The target is an IS200/IS605 family transposase from Bacteroidota, possibly a single domain of it: MIHSFVRNYLHITWSSKERIKVFNSFRVRISVKNFILEKTKEIQIPVLSVNVQSEHIHLLVDLPSDICLADFVQKVKGSSSYWINQERLVDGRFSWQRGYGAFSVSASQLEIVKSYIINQDSHHKIKSFEEEYNEWKNNYGFFDD

The starting design was a 69-residue minibinder: QPPSIDFTIVYDDDDDGSVDTRLFLALQLLPVFAVLARESDPADAEAAREAMRRAARMFDEALEEERRQ

Computed backbone of the complex, before any changes:
């Protein structure tokens, strides 16, 4: 067996369907976080950081080179949505938005990304979608320059 | 291996690129790239700024498409 020495750190994010704020209590968000940690441990994917917000998730993992990213995310999204509904953790029927975003994180950036994920709770006042985006464009000069 | 930020949006079905999903995911990625651009070493910071520009273009394109619908 050839054992590749490849580190594949990934930041992964996805949201509730339609970005509805469904995880409205700290207890619910912690329950979802713990389920994800247990599931990723069960399938032997090391998790460096996870944060569950009212309508989305940030996950930082060390993905083994023999595991397909899409398969991993599908297992976590599928099992968590089923569990959330079985436990009736939210009002009505829960589903995730289709899709996810991911990017690779270098070893030199790991602590920056971990700190970002941990500090998500400090962003308590959620502005409208357009307001937040316009602030980023103005503050960081994202106009076509 | 030199750091680069190559991000992807993956859809769970054949109906790739729903406007809402693209808008949300770009919004989720932009703040983390902004932190990386601010706090990384110079070479990594430039990669993060490029990722920010790409995510911002994706967001603008999705927003424009939403307005046409």
């Amino acid at each position: 067996m050839i054992h590749s020495f490849v580190r594949n750190y990934l930041h992964i994010t996805w949201s509730s369907k339609e970005r509805i704020k469904v995880f409205n209590s700290f207890r619910v968000r912690i329950s979802v976080k713990n389920f994800i940690l247990e599931k990723t441990k069960e399938i032997q994917i090391p998790v460096l950081s996870v944060n569950v917000q009212s309508e989305h998730i940030h996950l930082l993992v060390d993905l083994p080179s023999d595991i397909c990213l899409a398969d991993f995310v599908q297992k976590v999204k599928g099992s968590s949505s089923y569990w959330i509904n079985q436990e009736r953790l939210v009002d009505g029927r829960f589903s995730w938005q289709r899709g996810y975003g991911a990017f690779s994180v270098s070893a030199s950036q790991l602590e920056i990304v971990k700190s970002y994920i941990i500090n998500q709770d400090s962003h308590h006042k959620i502005k409208s979608f357009e307001e937040e985006y316009n602030e980023w464009k103005n503050n960081y000069g994202f106009f076509d320059d | 291996q030199p750091p680069s930020i190559d991000f992807t949006i993956v859809y769970d079905d054949d109906d790739d690129g729903s406007v809402d999903t693209r808008l949300f995911l770009a919004l989720q990625l932009l703040p983390v790239f902004a932190v990386l651009a601010r706090e990384s070493d110079p070479a990594d910071a430039e990669a993060a700024r490029e990722a920010m520009r790409r995510a911002a273009r994706m967001f603008d394109e999705a927003l424009e498409e939403e307005r046409r619908q």

The site combined target strands (including T13, H56 and Y100 to S104), helices (including I112, Y116, F129, Y133 and W136) and loops bearing R19 and R98. The binder met it with a short strand, an acidic loop and two helices. All structures and effects described here were computed, not measured, with each outcome drawn from a comparison of modelled interfaces. Each trial mutated the best design so far, called the parent.

## Trial 1: F24V, L25T, V32A

In the binder's first helix, F24 lay against target S15, R19, E55 and H56, L25 against T13 and Y100, and V32 against F103 and Y116. Shrinking all three left the modelled interface about as good as before, and the parent was retained. A32 kept both partners, but V24 reached only R19, T25 merely grazed Y100 and G101, and binder D13 lost its salt bridge to target R98. The contacts do not explain why these losses cost so little.

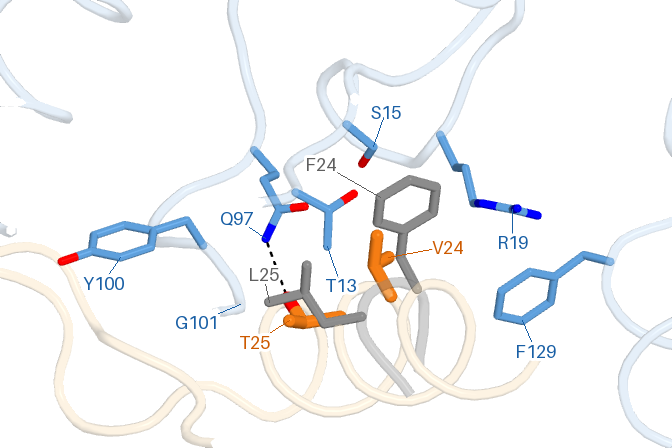
F24V and L25T near target T13, R19 and Y100, with old side chains in gray, new ones in orange and target residues in blue. The close-ups each come from a single predicted structure, whose polar contacts are dashed; the text goes by what most predictions agree on, which may be fewer bonds.

## Trial 2: D12Q, L23M, S40D

Binder D12, in the acidic loop, formed a salt bridge with target K77, touched R98 and hydrogen-bonded to the G99 backbone. L23 contacted target F129, and S40 brushed Q109 and I112. The variant underperformed in silico. Q12 hydrogen-bonded to K77 and the R98 backbone, M23 stayed on F129, and D40 had no stable partner. The binder's D44 also lost its hydrogen bond to target S108. Either that or the neutralized salt bridge may have contributed.

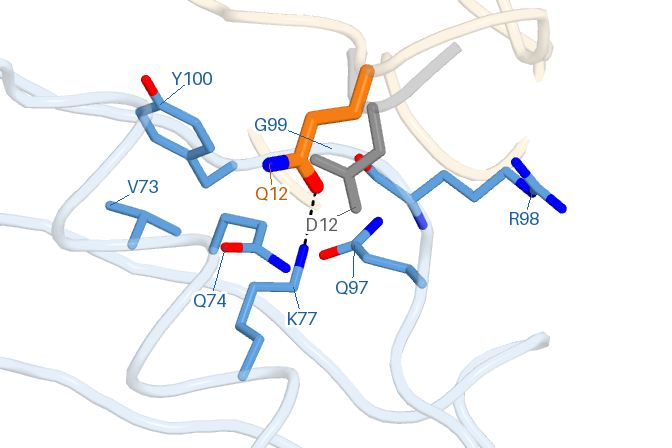
D12Q beside target K77, R98, G99 and Y100.

## Trial 3: L25H, Q28L, F33D

Along the first helix, L25 touched target T13 and Y100, Q28 hydrogen-bonded to T13, H56 and H58, and F33 rested on F103. The predicted loss was large, and the binder could not be placed reliably. The mutations made two hydrophobic positions polar and removed a hydrogen-bonding amide, any of which could have been damaging.

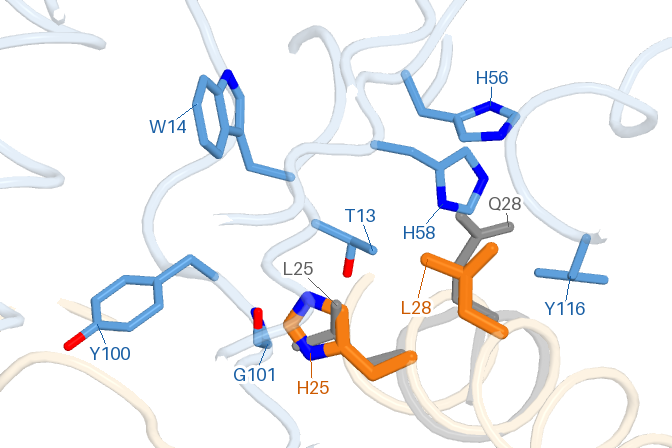
Q28L and L25H with target T13, H56, H58 and Y100.

## Trial 4: L29Y, F33L, R38P

Binder L29 and F33 both contacted target F103, while R38 hydrogen-bonded to Y140. With these mutations the modelled interface deteriorated. Y29 gained hydrogen bonds to the backbone of target G101 and A102, but L33 and P38 made no lasting contact, and binder I5 left F103. Poorer coverage of that ring, or a proline distorting the helix, probably outweighed the new bonds.

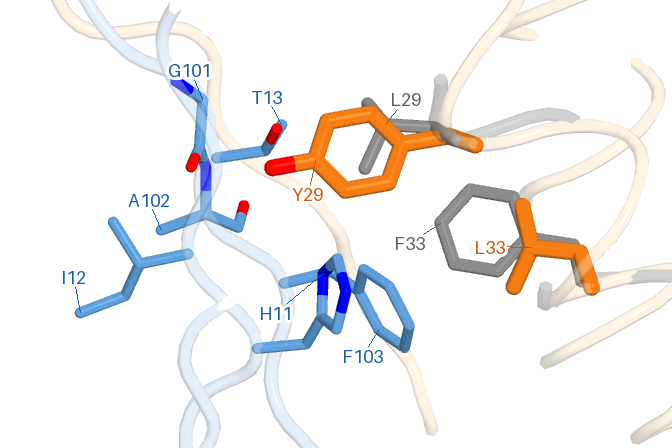
L29Y and F33L near target T13, G101, A102 and F103.

## Trial 5: D13E

Binder D13 formed a salt bridge with target R98. Lengthening it by one methylene made no appreciable difference in silico, so the parent stood. E13 lost contact, while binder D12 gave up K77 and G99 and took over the bridge to R98. Neighbouring acids seemed able to substitute for one another.

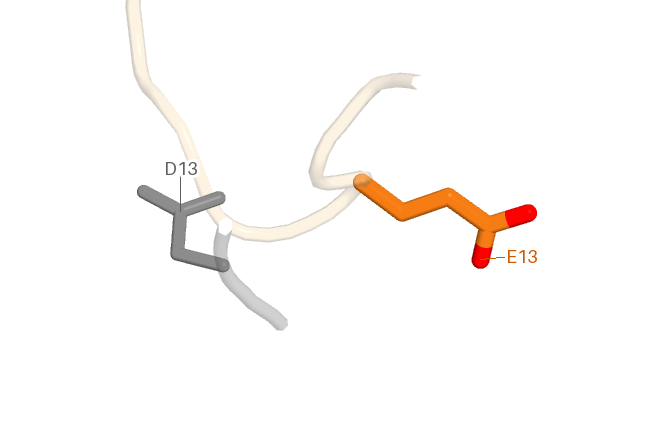
D13E, with the old binder overlaid on the new pose and no target residue near enough to draw.

## Trial 6: L25A, L30A, A34P

Within the first helix, L25 contacted target T13 and Y100, L30 contacted Y133, and A34 lay against W136 and Y140. This variant was far less likely to bind, by the model. A25 lost its contacts, A30 met W136 instead of Y133, and P34 kept only Y140. Truncating two leucines removed hydrophobic surface, and proline cannot donate a helical hydrogen bond, so both packing and shape may have suffered.

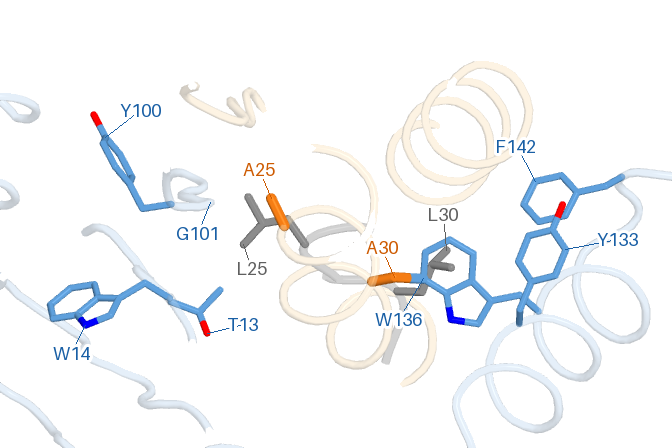
L25A and L30A with target T13, Y100, Y133 and W136.

## Trial 7: V10I, D15N, L36R

Binder V10 paired with target Y100 through the backbone, D15 formed a salt bridge with R98, and L36 nestled among F103, Q109, I112 and V113. The mutations were expected to reduce affinity greatly, and no dependable complex emerged. Arginine in the largely hydrophobic pocket of L36 is a plausible cause, although it was not tested alone.

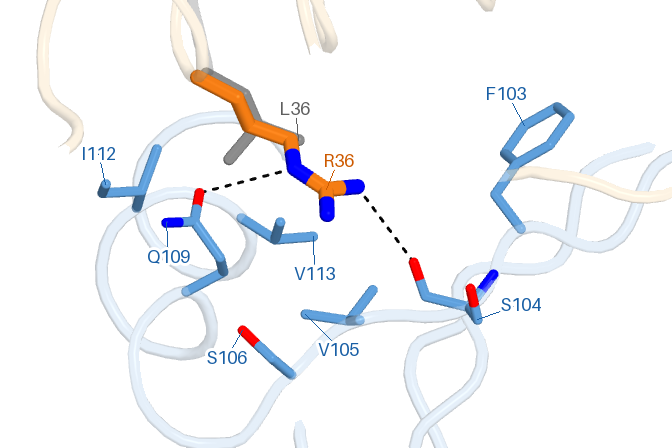
L36R amid target F103, Q109, I112 and V113.

## Trial 8: S40W

S40, in the loop between the binder's helices, only skimmed target Q109 and I112. Tryptophan here caused a large predicted loss and left the binder's position uncertain. The ring may have crowded the target helix or disturbed the binder's turn. A residue with little contact was not necessarily free to change.

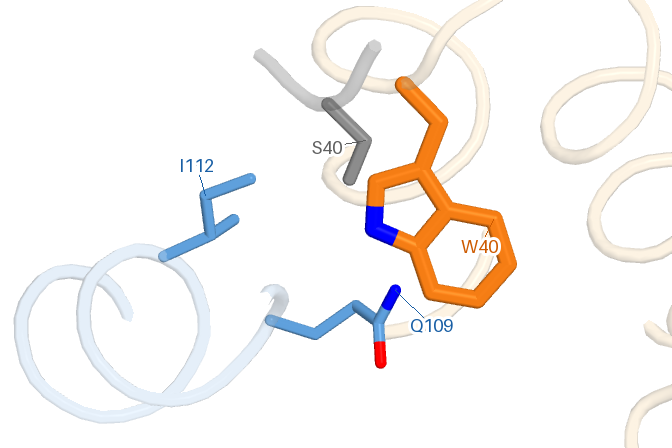
S40W next to target Q109 and I112.

## Trial 9: P31G, S40R, D60E

Binder P31 lay against target Y116 and W136, and S40 was marginally in touch with Q109 and I112. D60, in the second helix, hydrogen-bonded to Y133 and formed a salt bridge with K137. The variant was less likely to bind, by the model. G31 scarcely reached its aromatic partners, R40 found none, and E60 kept Y133 but lost K137. As in trial 2, which also charged position 40, the bond from binder D44 to target S108 disappeared. No single cause could be separated.

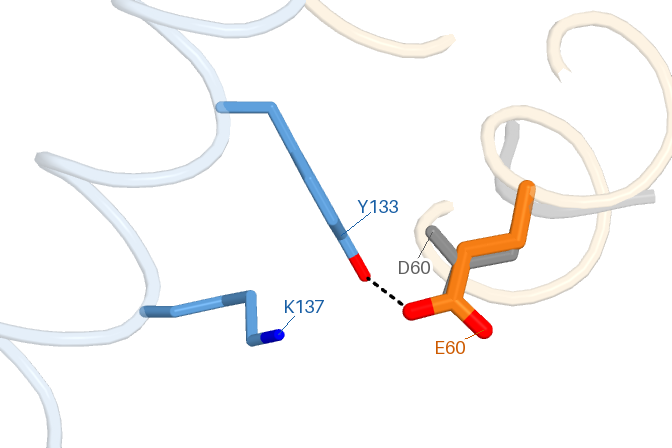
D60E with target Y133 and K137.

## Trial 10: P31W

This mutation enlarged the binder proline that touched target Y116 and W136. The variant performed on a par with the parent and was not kept. W31 retained W136 and exchanged Y116 for Y140, apparently an even trade of aromatic contacts.

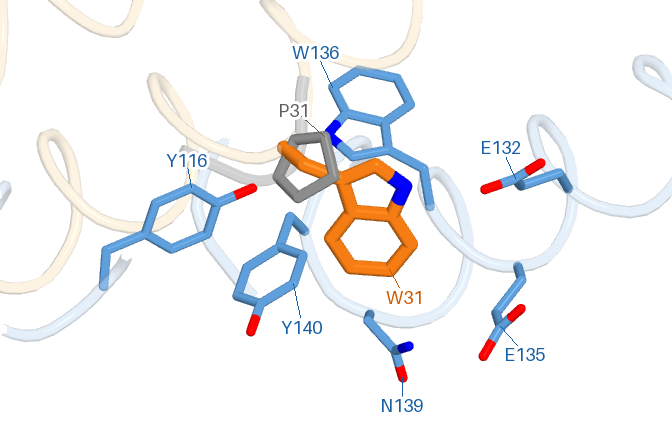
P31W among target Y116, W136 and Y140.

## Trial 11: T8V

T8, on the binder's strand, made a backbone hydrogen bond with target A102. Valine outperformed it in silico, and the variant became the parent. The backbone bond persisted, and binder L27 gained contact with target R19. Replacing a hydroxyl with a methyl preserves the branching that favors strands and may suit the neighbouring alanine, though the contacts say little about the cause.

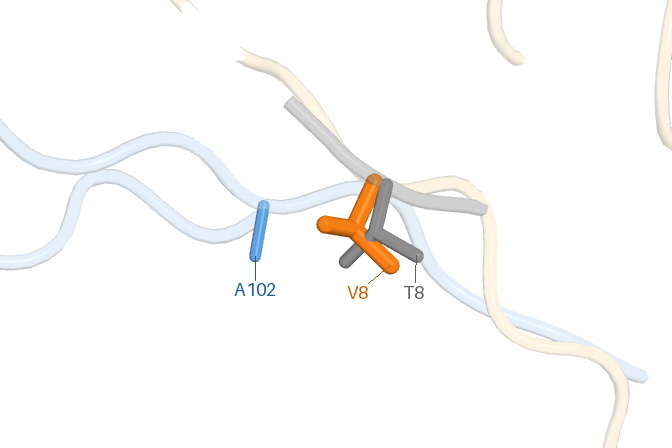
T8V beside target A102.

## Trial 12: Q28E

In the new parent, binder Q28 hydrogen-bonded to target T13 and R19 and leaned on H56. Glutamate brought a predicted loss. E28 formed a salt bridge with R19 and still touched H56, but the bond to T13 was gone. An amide both donates and accepts hydrogen bonds, whereas a carboxylate only accepts and is costlier to remove from water, which the salt bridge may not have repaid.

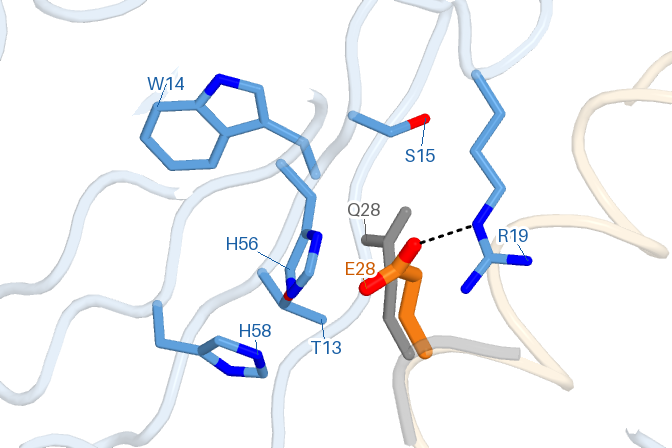
Q28E with target T13, R19 and H56.

## Trial 13: A56M

A56, in the binder's second helix, fell just short of firm contact with target Y133 and W136. With methionine the modelled interface improved, and the mutation was carried forward. M56 settled against Y133, W136 and K137 and made a backbone-mediated hydrogen bond to Y133, while binder R49 reached target Y140. The long, flexible side chain probably filled space that alanine had left open.

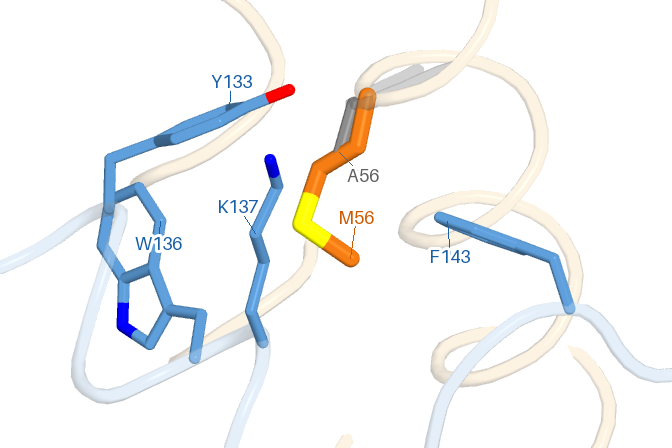
A56M near target Y133, W136 and K137.

## Trial 14: Q28E

Q28E was repeated in the parent carrying M56, where the glutamine contacted target T13 and H56 and hydrogen-bonded to T13 and R19. Glutamate again underperformed in silico. It bridged to R19 and hydrogen-bonded to H56, but lost the bond to T13 and lay near the like charge of target E55. Both trials suggested that a neutral amide suits this polar patch better.

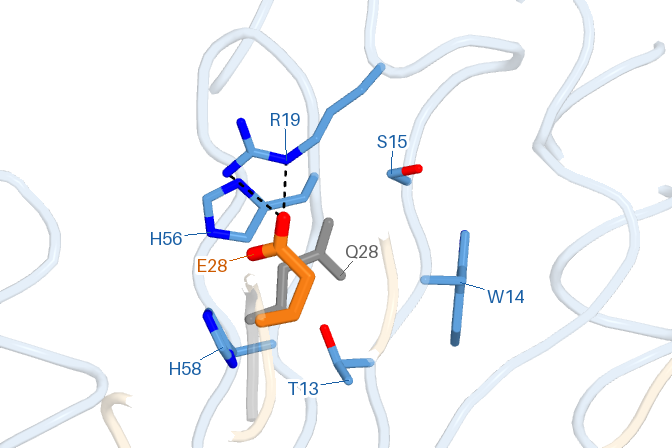
Q28E in the M56 background, with target T13, R19 and H56.

## Trial 15: P31K

Binder P31 still rested on target Y116 and W136. Lysine was expected to reduce affinity and was not adopted. K31 kept W136 and formed a salt bridge with target E132, but left Y116. Binder T21 also lost hydrogen bonds to target Q97 and R98. The new charge pair apparently did not offset these losses.

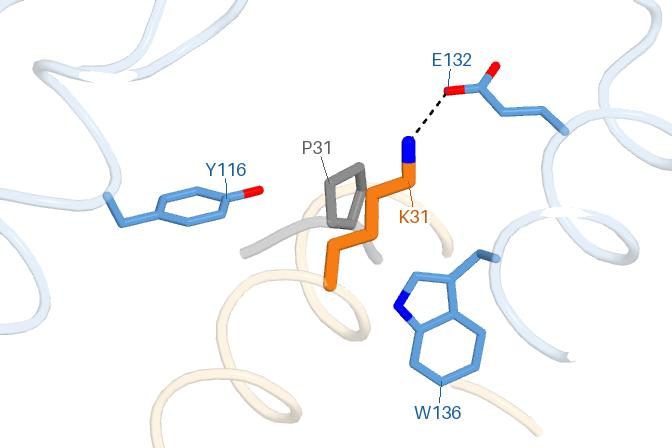
P31K with target Y116, E132 and W136.

## Trial 16: S4T, G17N, L25I

The binder loop residues S4 and G17 had no stable target contacts, whereas L25 touched target T13, Y100 and G101. Together the mutations gave a predicted gain, and all three entered the parent. T4 remained free, N17 grazed target K17 and Q97, and I25 held T13 and Y100. Binder D12 gained a salt bridge with R98. That bridge or the fit of isoleucine may have helped, but no mutation could be credited individually.

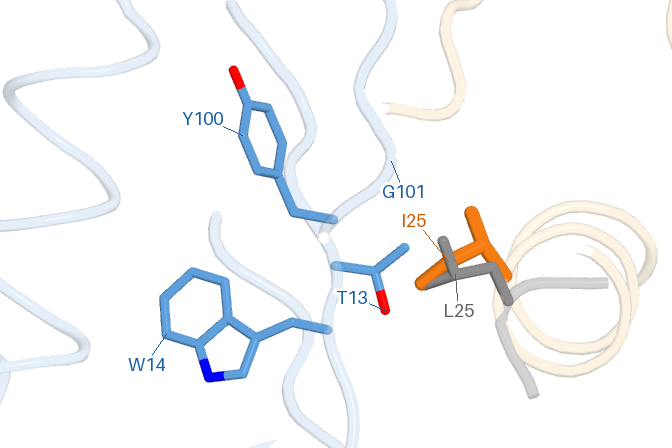
L25I against target T13, Y100 and G101.

## Trial 17: P31K

Lysine once more replaced the proline contacting target Y116 and W136, now in the updated parent. The modelled outcome was essentially unchanged, and proline stayed. K31 bridged to E132 but touched neither ring. Binder D6 and D15 gained hydrogen bonds to target S104 and Q97, perhaps compensating. The effect of lysine seemed to depend on the background, and in neither was it an improvement.

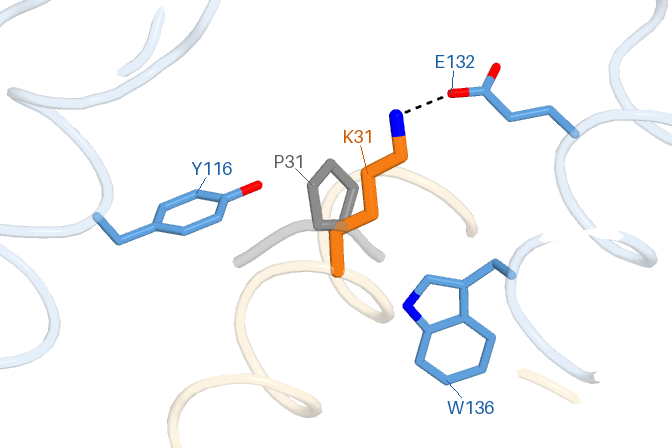
P31K in the updated parent, with target Y116, E132 and W136.

## The final design

The best design came from trial 16 and carried S4T, T8V, G17N, L25I and A56M. Its interface was modelled with confidence, and it far outperformed the starting design in silico.

Its sequence was: QPPTIDFVIVYDDDDDNSVDTRLFIALQLLPVFAVLARESDPADAEAAREAMRRAMRMFDEALEEERRQ

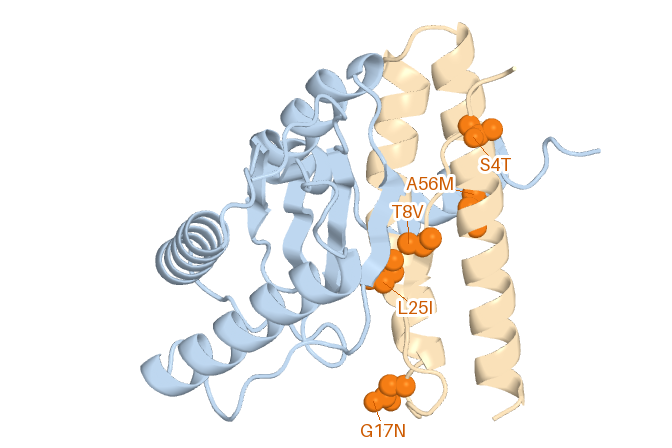
The final complex, with the target in pale blue, the binder in pale orange and side chains that differ from the start as orange spheres.

## What the target wants

The predictions favored a binder strand pairing with target Y100 and A102 through positions 10 and 8, with valine preferred to threonine at 8, and a nearby acid for target R98. The first helix carried a broad hydrophobic face: isoleucine at 25 against target T13 and Y100, L29 and F33 against F103, and L36 among F103, I112 and V113. Within that face, position 28 was best left as a neutral glutamine bonding to target T13 and R19. On the second helix, methionine at 56 was favored for reaching target Y133 and W136, with F59 and D60 also engaging Y133.

The predictions argued against glutamate at 28 and tryptophan at 40, and neither tryptophan nor lysine improved on proline at 31. Less certainly, since these came in combination, they discouraged charges at 33, 36 and 40, new prolines in the first helix, and truncation of the leucines at 25 and 30 to alanine. Overall, the modelled target favored filled hydrophobic space, while an added salt bridge did not by itself bring a gain.